# Editing a minibinder against a DUF1871 family protein

The target was a DUF1871 family protein from Thermaceae, or possibly one domain of it: MQDLAAQVQTYLQIYDPLGLGELAPPEQLYGPVVAEIVEQLALVRSAEEAAQAIHRVLYLAYGNQAGSVRNYAELGRDLFRLFQQDA

The starting design was a 90-residue minibinder: SNLKNIKKFSDEEFEEKLERLAEAFINVIEASRKVSAELAQKVLNDYKDIEKGLLENGTESQRKIIREIFKENIPKMEKLVEEIKKEKAQ

Folding the sequences together gives this model.
């Protein structure tokens, strides 16, 4: 669980889906959603479901700034593979 | 955190990005209503810390923009956090 949360935080920092990482430390920007993303990723059964779950969590937390779910495909694939290995 | 050189942004770009940042933090404070008052307070504290980092790294004109936007938005966030604390204390 803790290792998974750190990995989710790291991938959110790398992908920076809100596009605000130049203004704010990524841990302060994304920290609030990490635990929920970990919980949701435990329930998904595909990379596509992972992308959708991550996007929904960010949309509910940050609104329209989450952007299109299509932009989450790579993030979703990477995190899905991570959870398949460690879950 | 590793704040990047924000001086590269024009004043107009910078103001727009700060408005987006404030909106994002207001949204997540509102969303924390379903989680905990402690999360809401932490998000507000983080927003205040971000102002300090921006002021240390901005141009003189950017610092004026920073102060204006944070002065407008911090009271809104404080009101939200207080409301959430009252709701959770019942």
């Amino acid at each position: 669980m803790q290792d998974l949360a750190a990995q989710v935080q790291t991938y959110l920092q790398i992908y920076d889906p809100l596009g605000l990482g130049e203004l704010a430390p990524p841990e302060q920007l994304y920290g609030p959603v990490v635990a929920e993303i970990v919980e949701q990723l435990a329930l998904v059964r595909s990379a596509e479901e992972a992308a959708q779950a991550i996007h929904r969590v960010l949309y509910l937390a940050y609104g329209n700034q989450a952007g299109s779910v299509r932009n989450y495909a790579e993030l979703g694939r990477d995190l899905f593979r991570l959870f398949q290995q460690d879950a | 955190s590793n704040l990047k050189n924000i001086k590269k942004f024009s004043d107009e770009e910078f103001e727009e990005k700060l408005e987006r940042l404030a909106e994002a933090f207001i949204n997540v404070i509102e969303a924390s209503r379903k989680v905990s008052a402690e999360l809401a307070q932490k998000v507000l504290n983080d927003y205040k810390d971000i102002e300090k980092g921006l002021l240390e790294n901005g141009t003189e004109s950017q610092r004026k923009i920073i102060r204006e936007i944070f002065k407008e938005n911090i009271p809104k966030m404080e009101k939200l956090v207080e409301e959430i604390k009252k709701e959770k204390a019942q």

The site combined a target loop, bearing Leu18, Leu20, Glu22 and Leu23, with helical surfaces around Gln28 to Pro32 and Ala61 to Gln65. The binder's second helix ran across this site, its first helix met the loop, and its third lay along the target from Leu23 to Pro32.

The structures and binding effects described here are computed predictions, not measurements. Each mutant was made from, and compared with, the best design so far, called the template.

## 1. Leu18→Ala

Binder Leu18, in the second helix, only grazed target Leu23. Its replacement with alanine was favored by the calculation, and the mutant became the template. Ala18 was just as peripheral, but binder Lys17 gained a hydrogen bond to the backbone of target Gly19. Removing bulk may have let the helix settle against the loop.

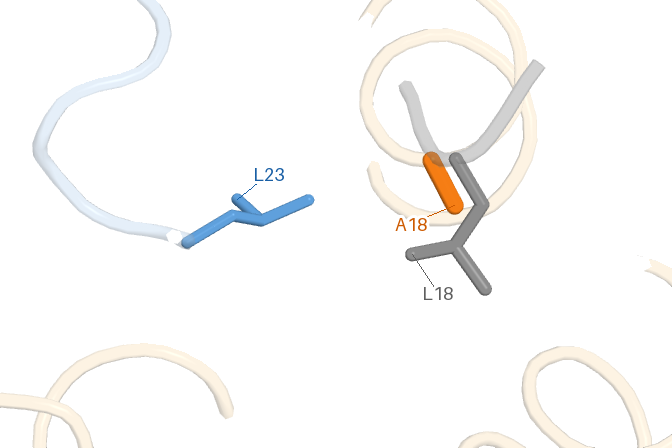
Leu18→Ala beside target Leu23, with the old side chain gray, the new one orange and the target blue. Dashes in these pictures mark polar contacts in a single prediction; the text goes by what most predictions agree on, which may be fewer bonds.

## 2. Arg20→Gln

Also in the second helix, binder Arg20 lay against target Leu20 and Gln65, hydrogen-bonding to Gln65 and the target's Leu18 backbone. The calculation rated glutamine about equally, so the template stayed. Gln20 kept only a hydrogen bond from its own backbone to Gln65, suggesting that arginine's side-chain contacts were dispensable in this design.

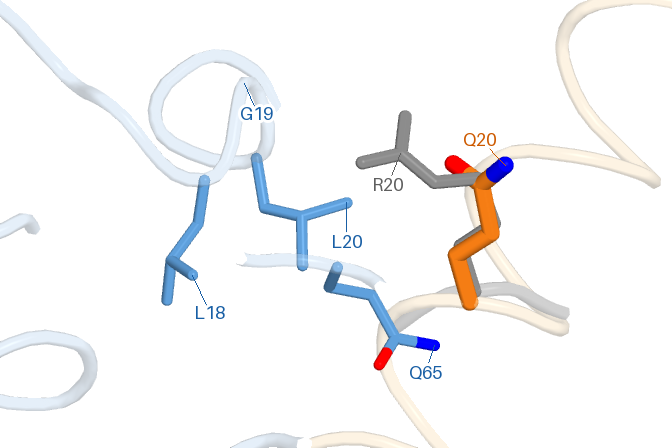
Arg20→Gln with target Leu18, Gly19, Leu20 and Gln65.

## 3. Asp46→His

Asp46, in the binder's third helix, rested against target Gln28 and hydrogen-bonded to it. Histidine here was strongly disfavored and was dropped. The mutant could not be placed reliably on the target, leaving no contacts to interpret. Possibly the ring fitted poorly where a short, acidic side chain had been.

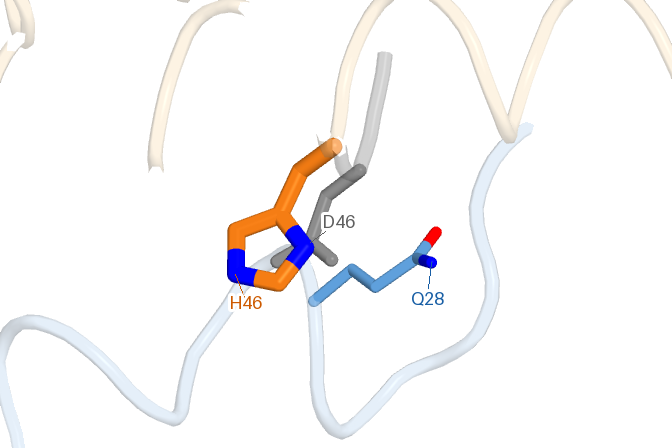
Asp46→His beside target Gln28.

## 4. Asn27→His

Asn27, in the binder's second helix, touched target Tyr62 and hydrogen-bonded to its backbone. The calculation favored histidine, and this edit was carried forward. His27 gave up that bond but spread across target Ala61, Tyr62 and Gly63. Its flat ring probably covered the end of this target helix better than the smaller amide had.

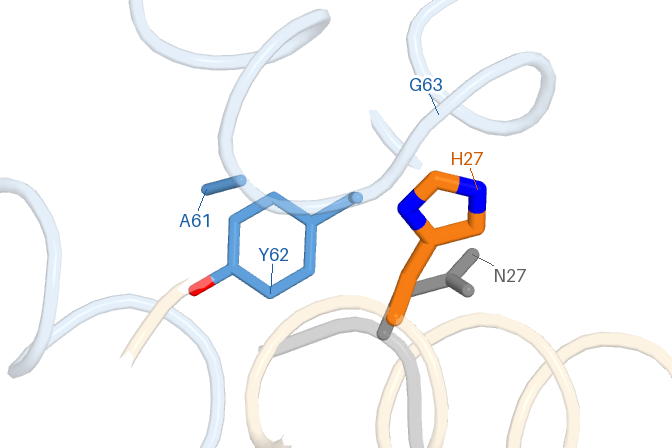
Asn27→His with target Ala61, Tyr62 and Gly63.

## 5. Phe9→Leu

Binder Phe9, in the loop after the first helix, leaned on target Glu22. Leucine was neither favored nor disfavored, and was not kept. It only brushed target Glu22 and Leu23, and binder Lys8 lost its salt bridge to Glu22. Other binder residues may have compensated: Ile6 met Glu22, while Lys17 took over the salt bridge and reached target Leu20.

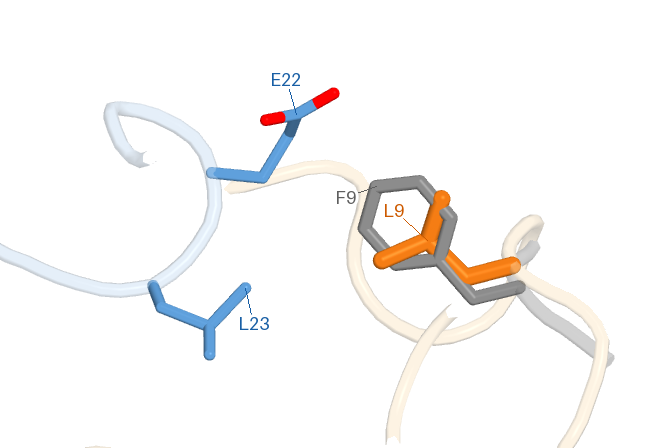
Phe9→Leu near target Glu22 and Leu23.

## 6. Val43→Phe

From the binder's third helix, Val43 scarcely reached target Pro32. The phenylalanine mutant was favored by the calculation and became the template. Phe43 packed against Pro32, a likely source of the gain, since aromatic faces pair well with proline rings.

Elsewhere, binder Phe9 gained contact with target Leu23, and binder His27 hydrogen-bonded to the target's Gly63 backbone. Binder Val28 lost contact with Pro32, and binder Asp46 lost its hydrogen bond to target Gln28.

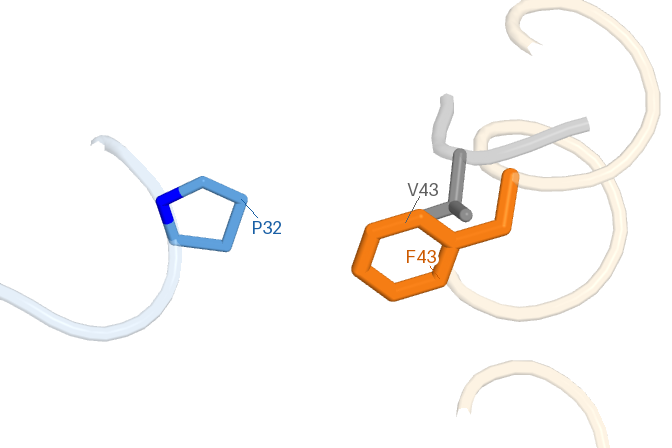
Val43→Phe beside target Pro32.

## 7. Leu3→Ile

Leu3, in the binder's first helix, sat against target Leu23. Switching to isoleucine made little difference to the calculation, and the template stood. Ile3 only skimmed target Glu22 and Leu23, so close packing here probably contributed little.

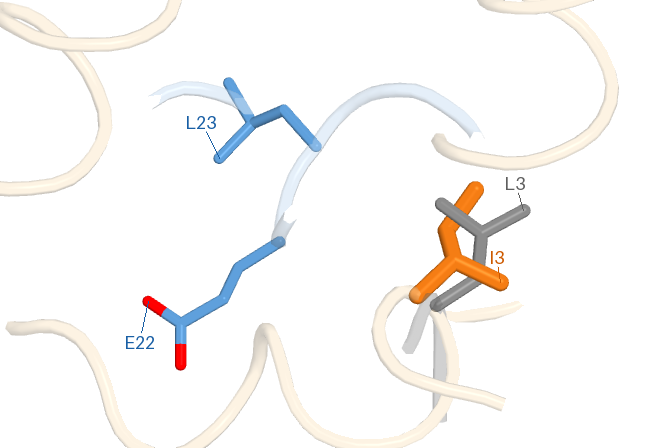
Leu3→Ile near target Glu22 and Leu23.

## 8. Leu54→Phe

Binder Leu54 met target Leu23 from the third helix. Phenylalanine was disfavored, so leucine stayed. The ring still contacted Leu23, and binder Leu21 gained contact with target Ala24, but binder Phe14 lost its hold on Leu23. The larger side chain may have disturbed an already well-filled hydrophobic cluster.

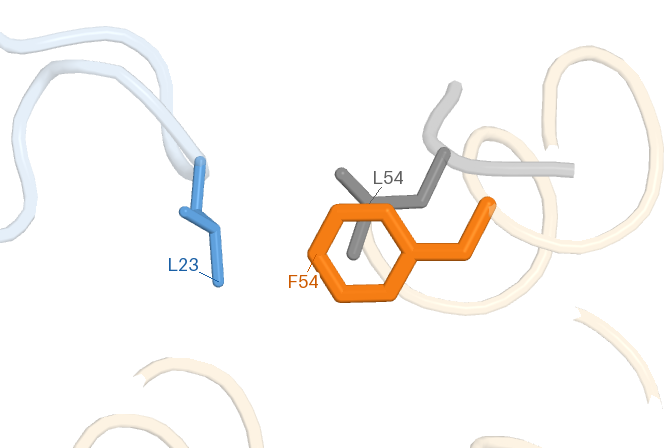
Leu54→Phe beside target Leu23.

## 9. Arg20→Thr

Binder Arg20 still touched target Leu20 and Gln65, with hydrogen bonds to Gln65 and the target's Leu18 backbone. The calculation strongly disfavored threonine, and the edit was discarded. Thr20 kept the packing but neither bond. Further along the helix, binder Ala24 and Val28 lost packing against target Gln65 and Ala61, respectively, and binder His27 lost its bond to target Gly63.

Glutamine had been tolerated on an earlier template, so losing arginine's bonds seems an incomplete explanation. Threonine branches close to the backbone and suits helices less well, which may have unsettled this stretch.

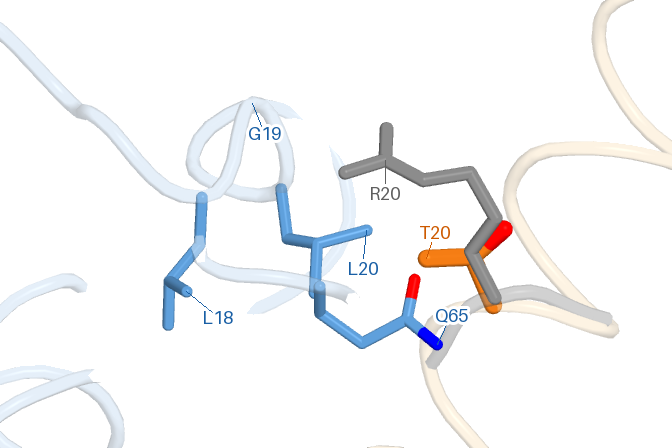
Arg20→Thr with target Leu18, Gly19, Leu20 and Gln65.

## 10. His27→Arg

Binder His27 covered target Ala61 through Gly63, hydrogen-bonding to the backbones of Ala61 and Gly63. Arginine was disfavored by a wide margin and was not adopted. It retained the Ala61 bond but packed only against target Tyr62. Contacts also shifted elsewhere, with binder Lys17 replacing Leu21 against target Leu20. A long, flexible side chain apparently could not reproduce the compact ring's fit.

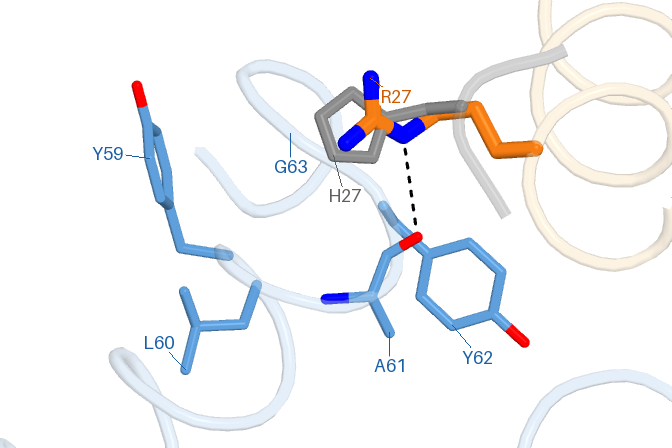
His27→Arg with target residues Tyr59 through Gly63.

## 11. Lys8→His

Lys8, in the binder's first helix, formed a salt bridge with target Glu22. The calculation had no real preference between lysine and histidine, leaving the template unchanged. His8 made only glancing contact with Glu22, and binder His27 lost its bond to target Gly63. The salt bridge seemed to add little, as is common for charge pairs exposed to water.

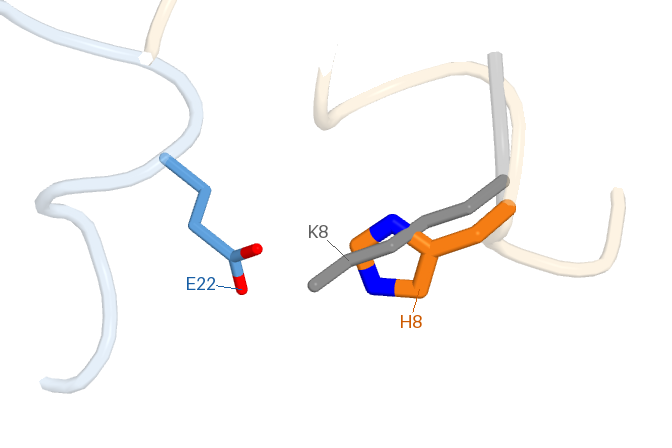
Lys8→His beside target Glu22.

## 12. Ile6→Lys

Nearby in the first helix, binder Ile6 lightly touched target Glu22. Lysine came out about even and was not retained. Despite its positive charge, Lys6 also only grazed Glu22, so a nearby opposite charge did not ensure pairing. Binder Lys8 lost its salt bridge, while binder Asp46 regained its hydrogen bond to target Gln28.

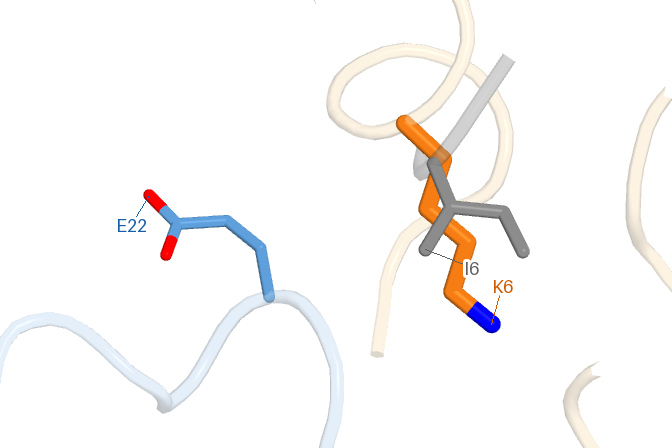
Ile6→Lys near target Glu22.

## 13. Ala24→Met

Binder Ala24, in the second helix, was tucked against target Tyr62 and Gln65. Methionine was heavily disfavored by the calculation, and alanine remained. Met24 kept those contacts and also reached target Leu20 and Leu29. Among other shifts, however, binder Leu21 left target Leu20, binder Phe9 left target Leu23, and binder His27 lost its bond to target Ala61. The longer side chain probably acted as a wedge, gaining contacts at its neighbors' expense.

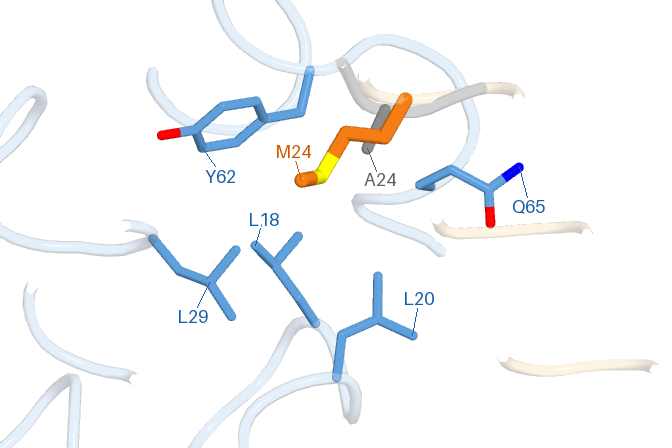
Ala24→Met among target Leu18, Leu20, Leu29, Tyr62 and Gln65.

## 14. Lys8→Gly

This edit removed the side chain of binder Lys8, the salt-bridge partner of target Glu22. The calculation was essentially indifferent, and the template kept lysine. Gly8 had no consistent contact with the target, further evidence that the charge pair was optional.

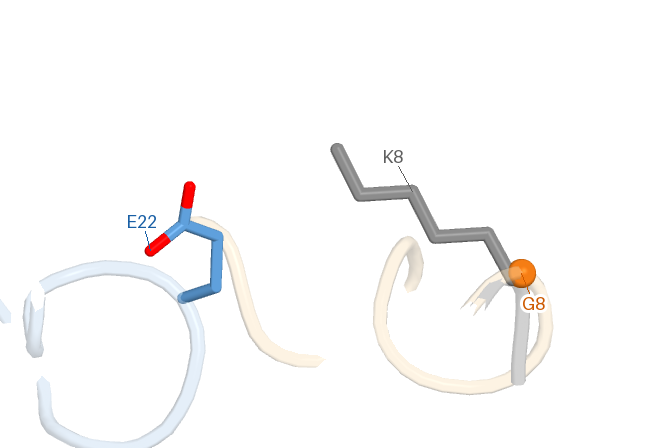
Lys8→Gly near target Glu22.

## 15. Asn2→Asp

Asn2, in the loop at the binder's amino terminus, made marginal contact with target Glu22. Aspartate was neither favored nor disfavored and was left behind. Asp2 held no lasting target contact, and binder Phe9 lost its packing against target Leu23. The position was probably too peripheral for the added charge to matter.

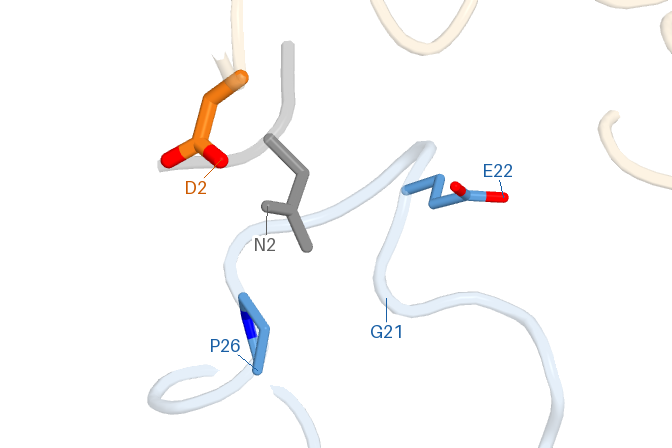
Asn2→Asp with target Gly21, Glu22 and Pro26.

## 16. Ala31→Trp

Binder Ala31, further along the second helix, just reached target Leu60 and Ala61. The tryptophan mutant finished roughly level with the template and did not replace it. Trp31 lay against both residues, while binder Phe9 lost its packing against target Leu23. The contacts do not establish why the extra coverage brought no benefit.

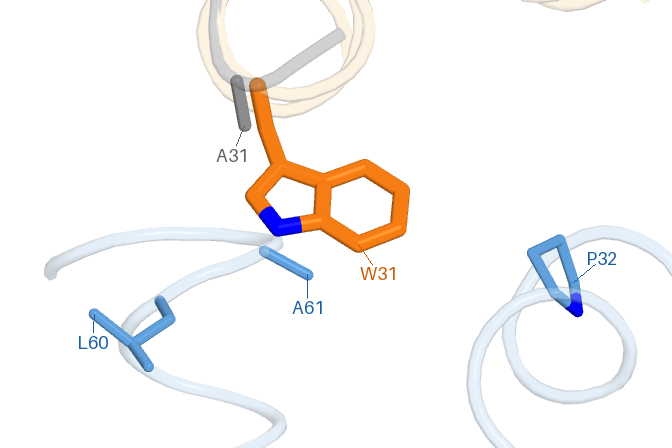
Ala31→Trp with target Pro32, Leu60 and Ala61.

## 17. Lys17→Phe

Lys17, in the binder's second helix, lay along target Leu23 and hydrogen-bonded to the target's Gly19 backbone. The calculation strongly disfavored phenylalanine, so the template was retained. No reliable bound arrangement emerged, making any explanation tentative. Lysine offers a flexible hydrocarbon stem and a hydrogen-bonding tip, a combination that a rigid, nonpolar ring cannot supply.

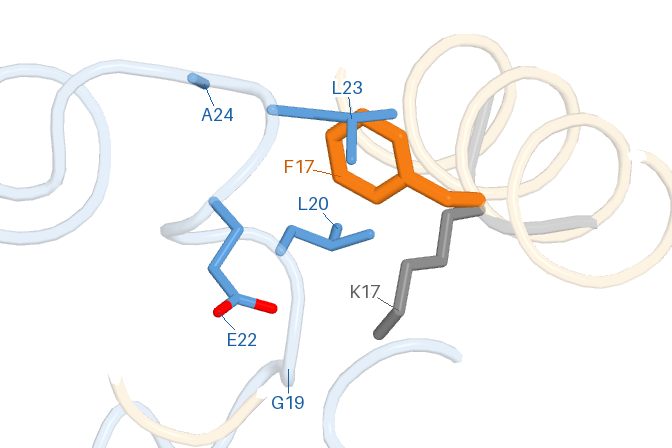
Lys17→Phe laid onto the template's pose, with target Gly19, Leu20, Glu22, Leu23 and Ala24.

## The final design

The best design carried Leu18→Ala, Asn27→His and Val43→Phe. It was strongly favored over the start, and its interface was predicted with confidence.

Its sequence was: SNLKNIKKFSDEEFEEKAERLAEAFIHVIEASRKVSAELAQKFLNDYKDIEKGLLENGTESQRKIIREIFKENIPKMEKLVEEIKKEKAQ

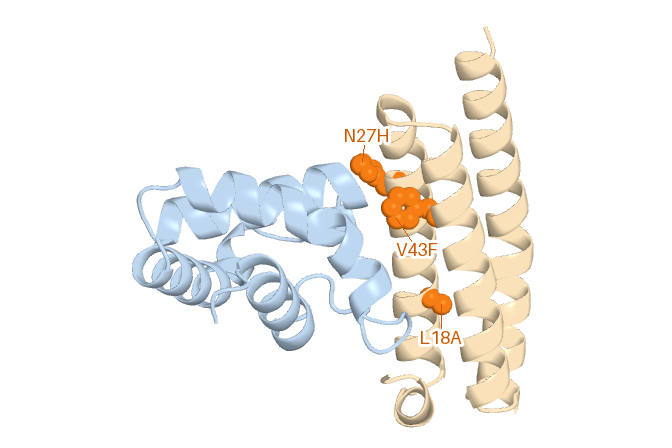
The final complex, with the target pale blue, the binder pale orange and the side chains that differ from the start as orange spheres.

## What this target wants from a binder

The predictions favored a closely fitting second helix. On the binder, that meant lysine at 17 to reach the target loop's backbone, small alanines at 18 and 24, and histidine at 27 against target Ala61 through Gly63. Binder position 20 accepted arginine or glutamine, both polar and comfortable in helices. Binder Leu21 and Val28 also lined this face, but were never edited.

On the binder's third helix, the predictions preferred aromatic Phe43 against target Pro32, short Asp46 beside target Gln28, and Leu54 in the hydrophobic cluster around target Leu23. The edits tried at binder positions 2, 3, 6, 8, 9 and 31 changed little, including those that removed the salt bridge to target Glu22.

The choices to avoid, according to the calculation, were phenylalanine at binder position 17 or 54, threonine at 20, methionine at 24, arginine at 27 and histidine at 46. Added bulk was favored where it appeared to fill a gap or cover the target's helix end, and disfavored where it seemed to crowd an existing fit.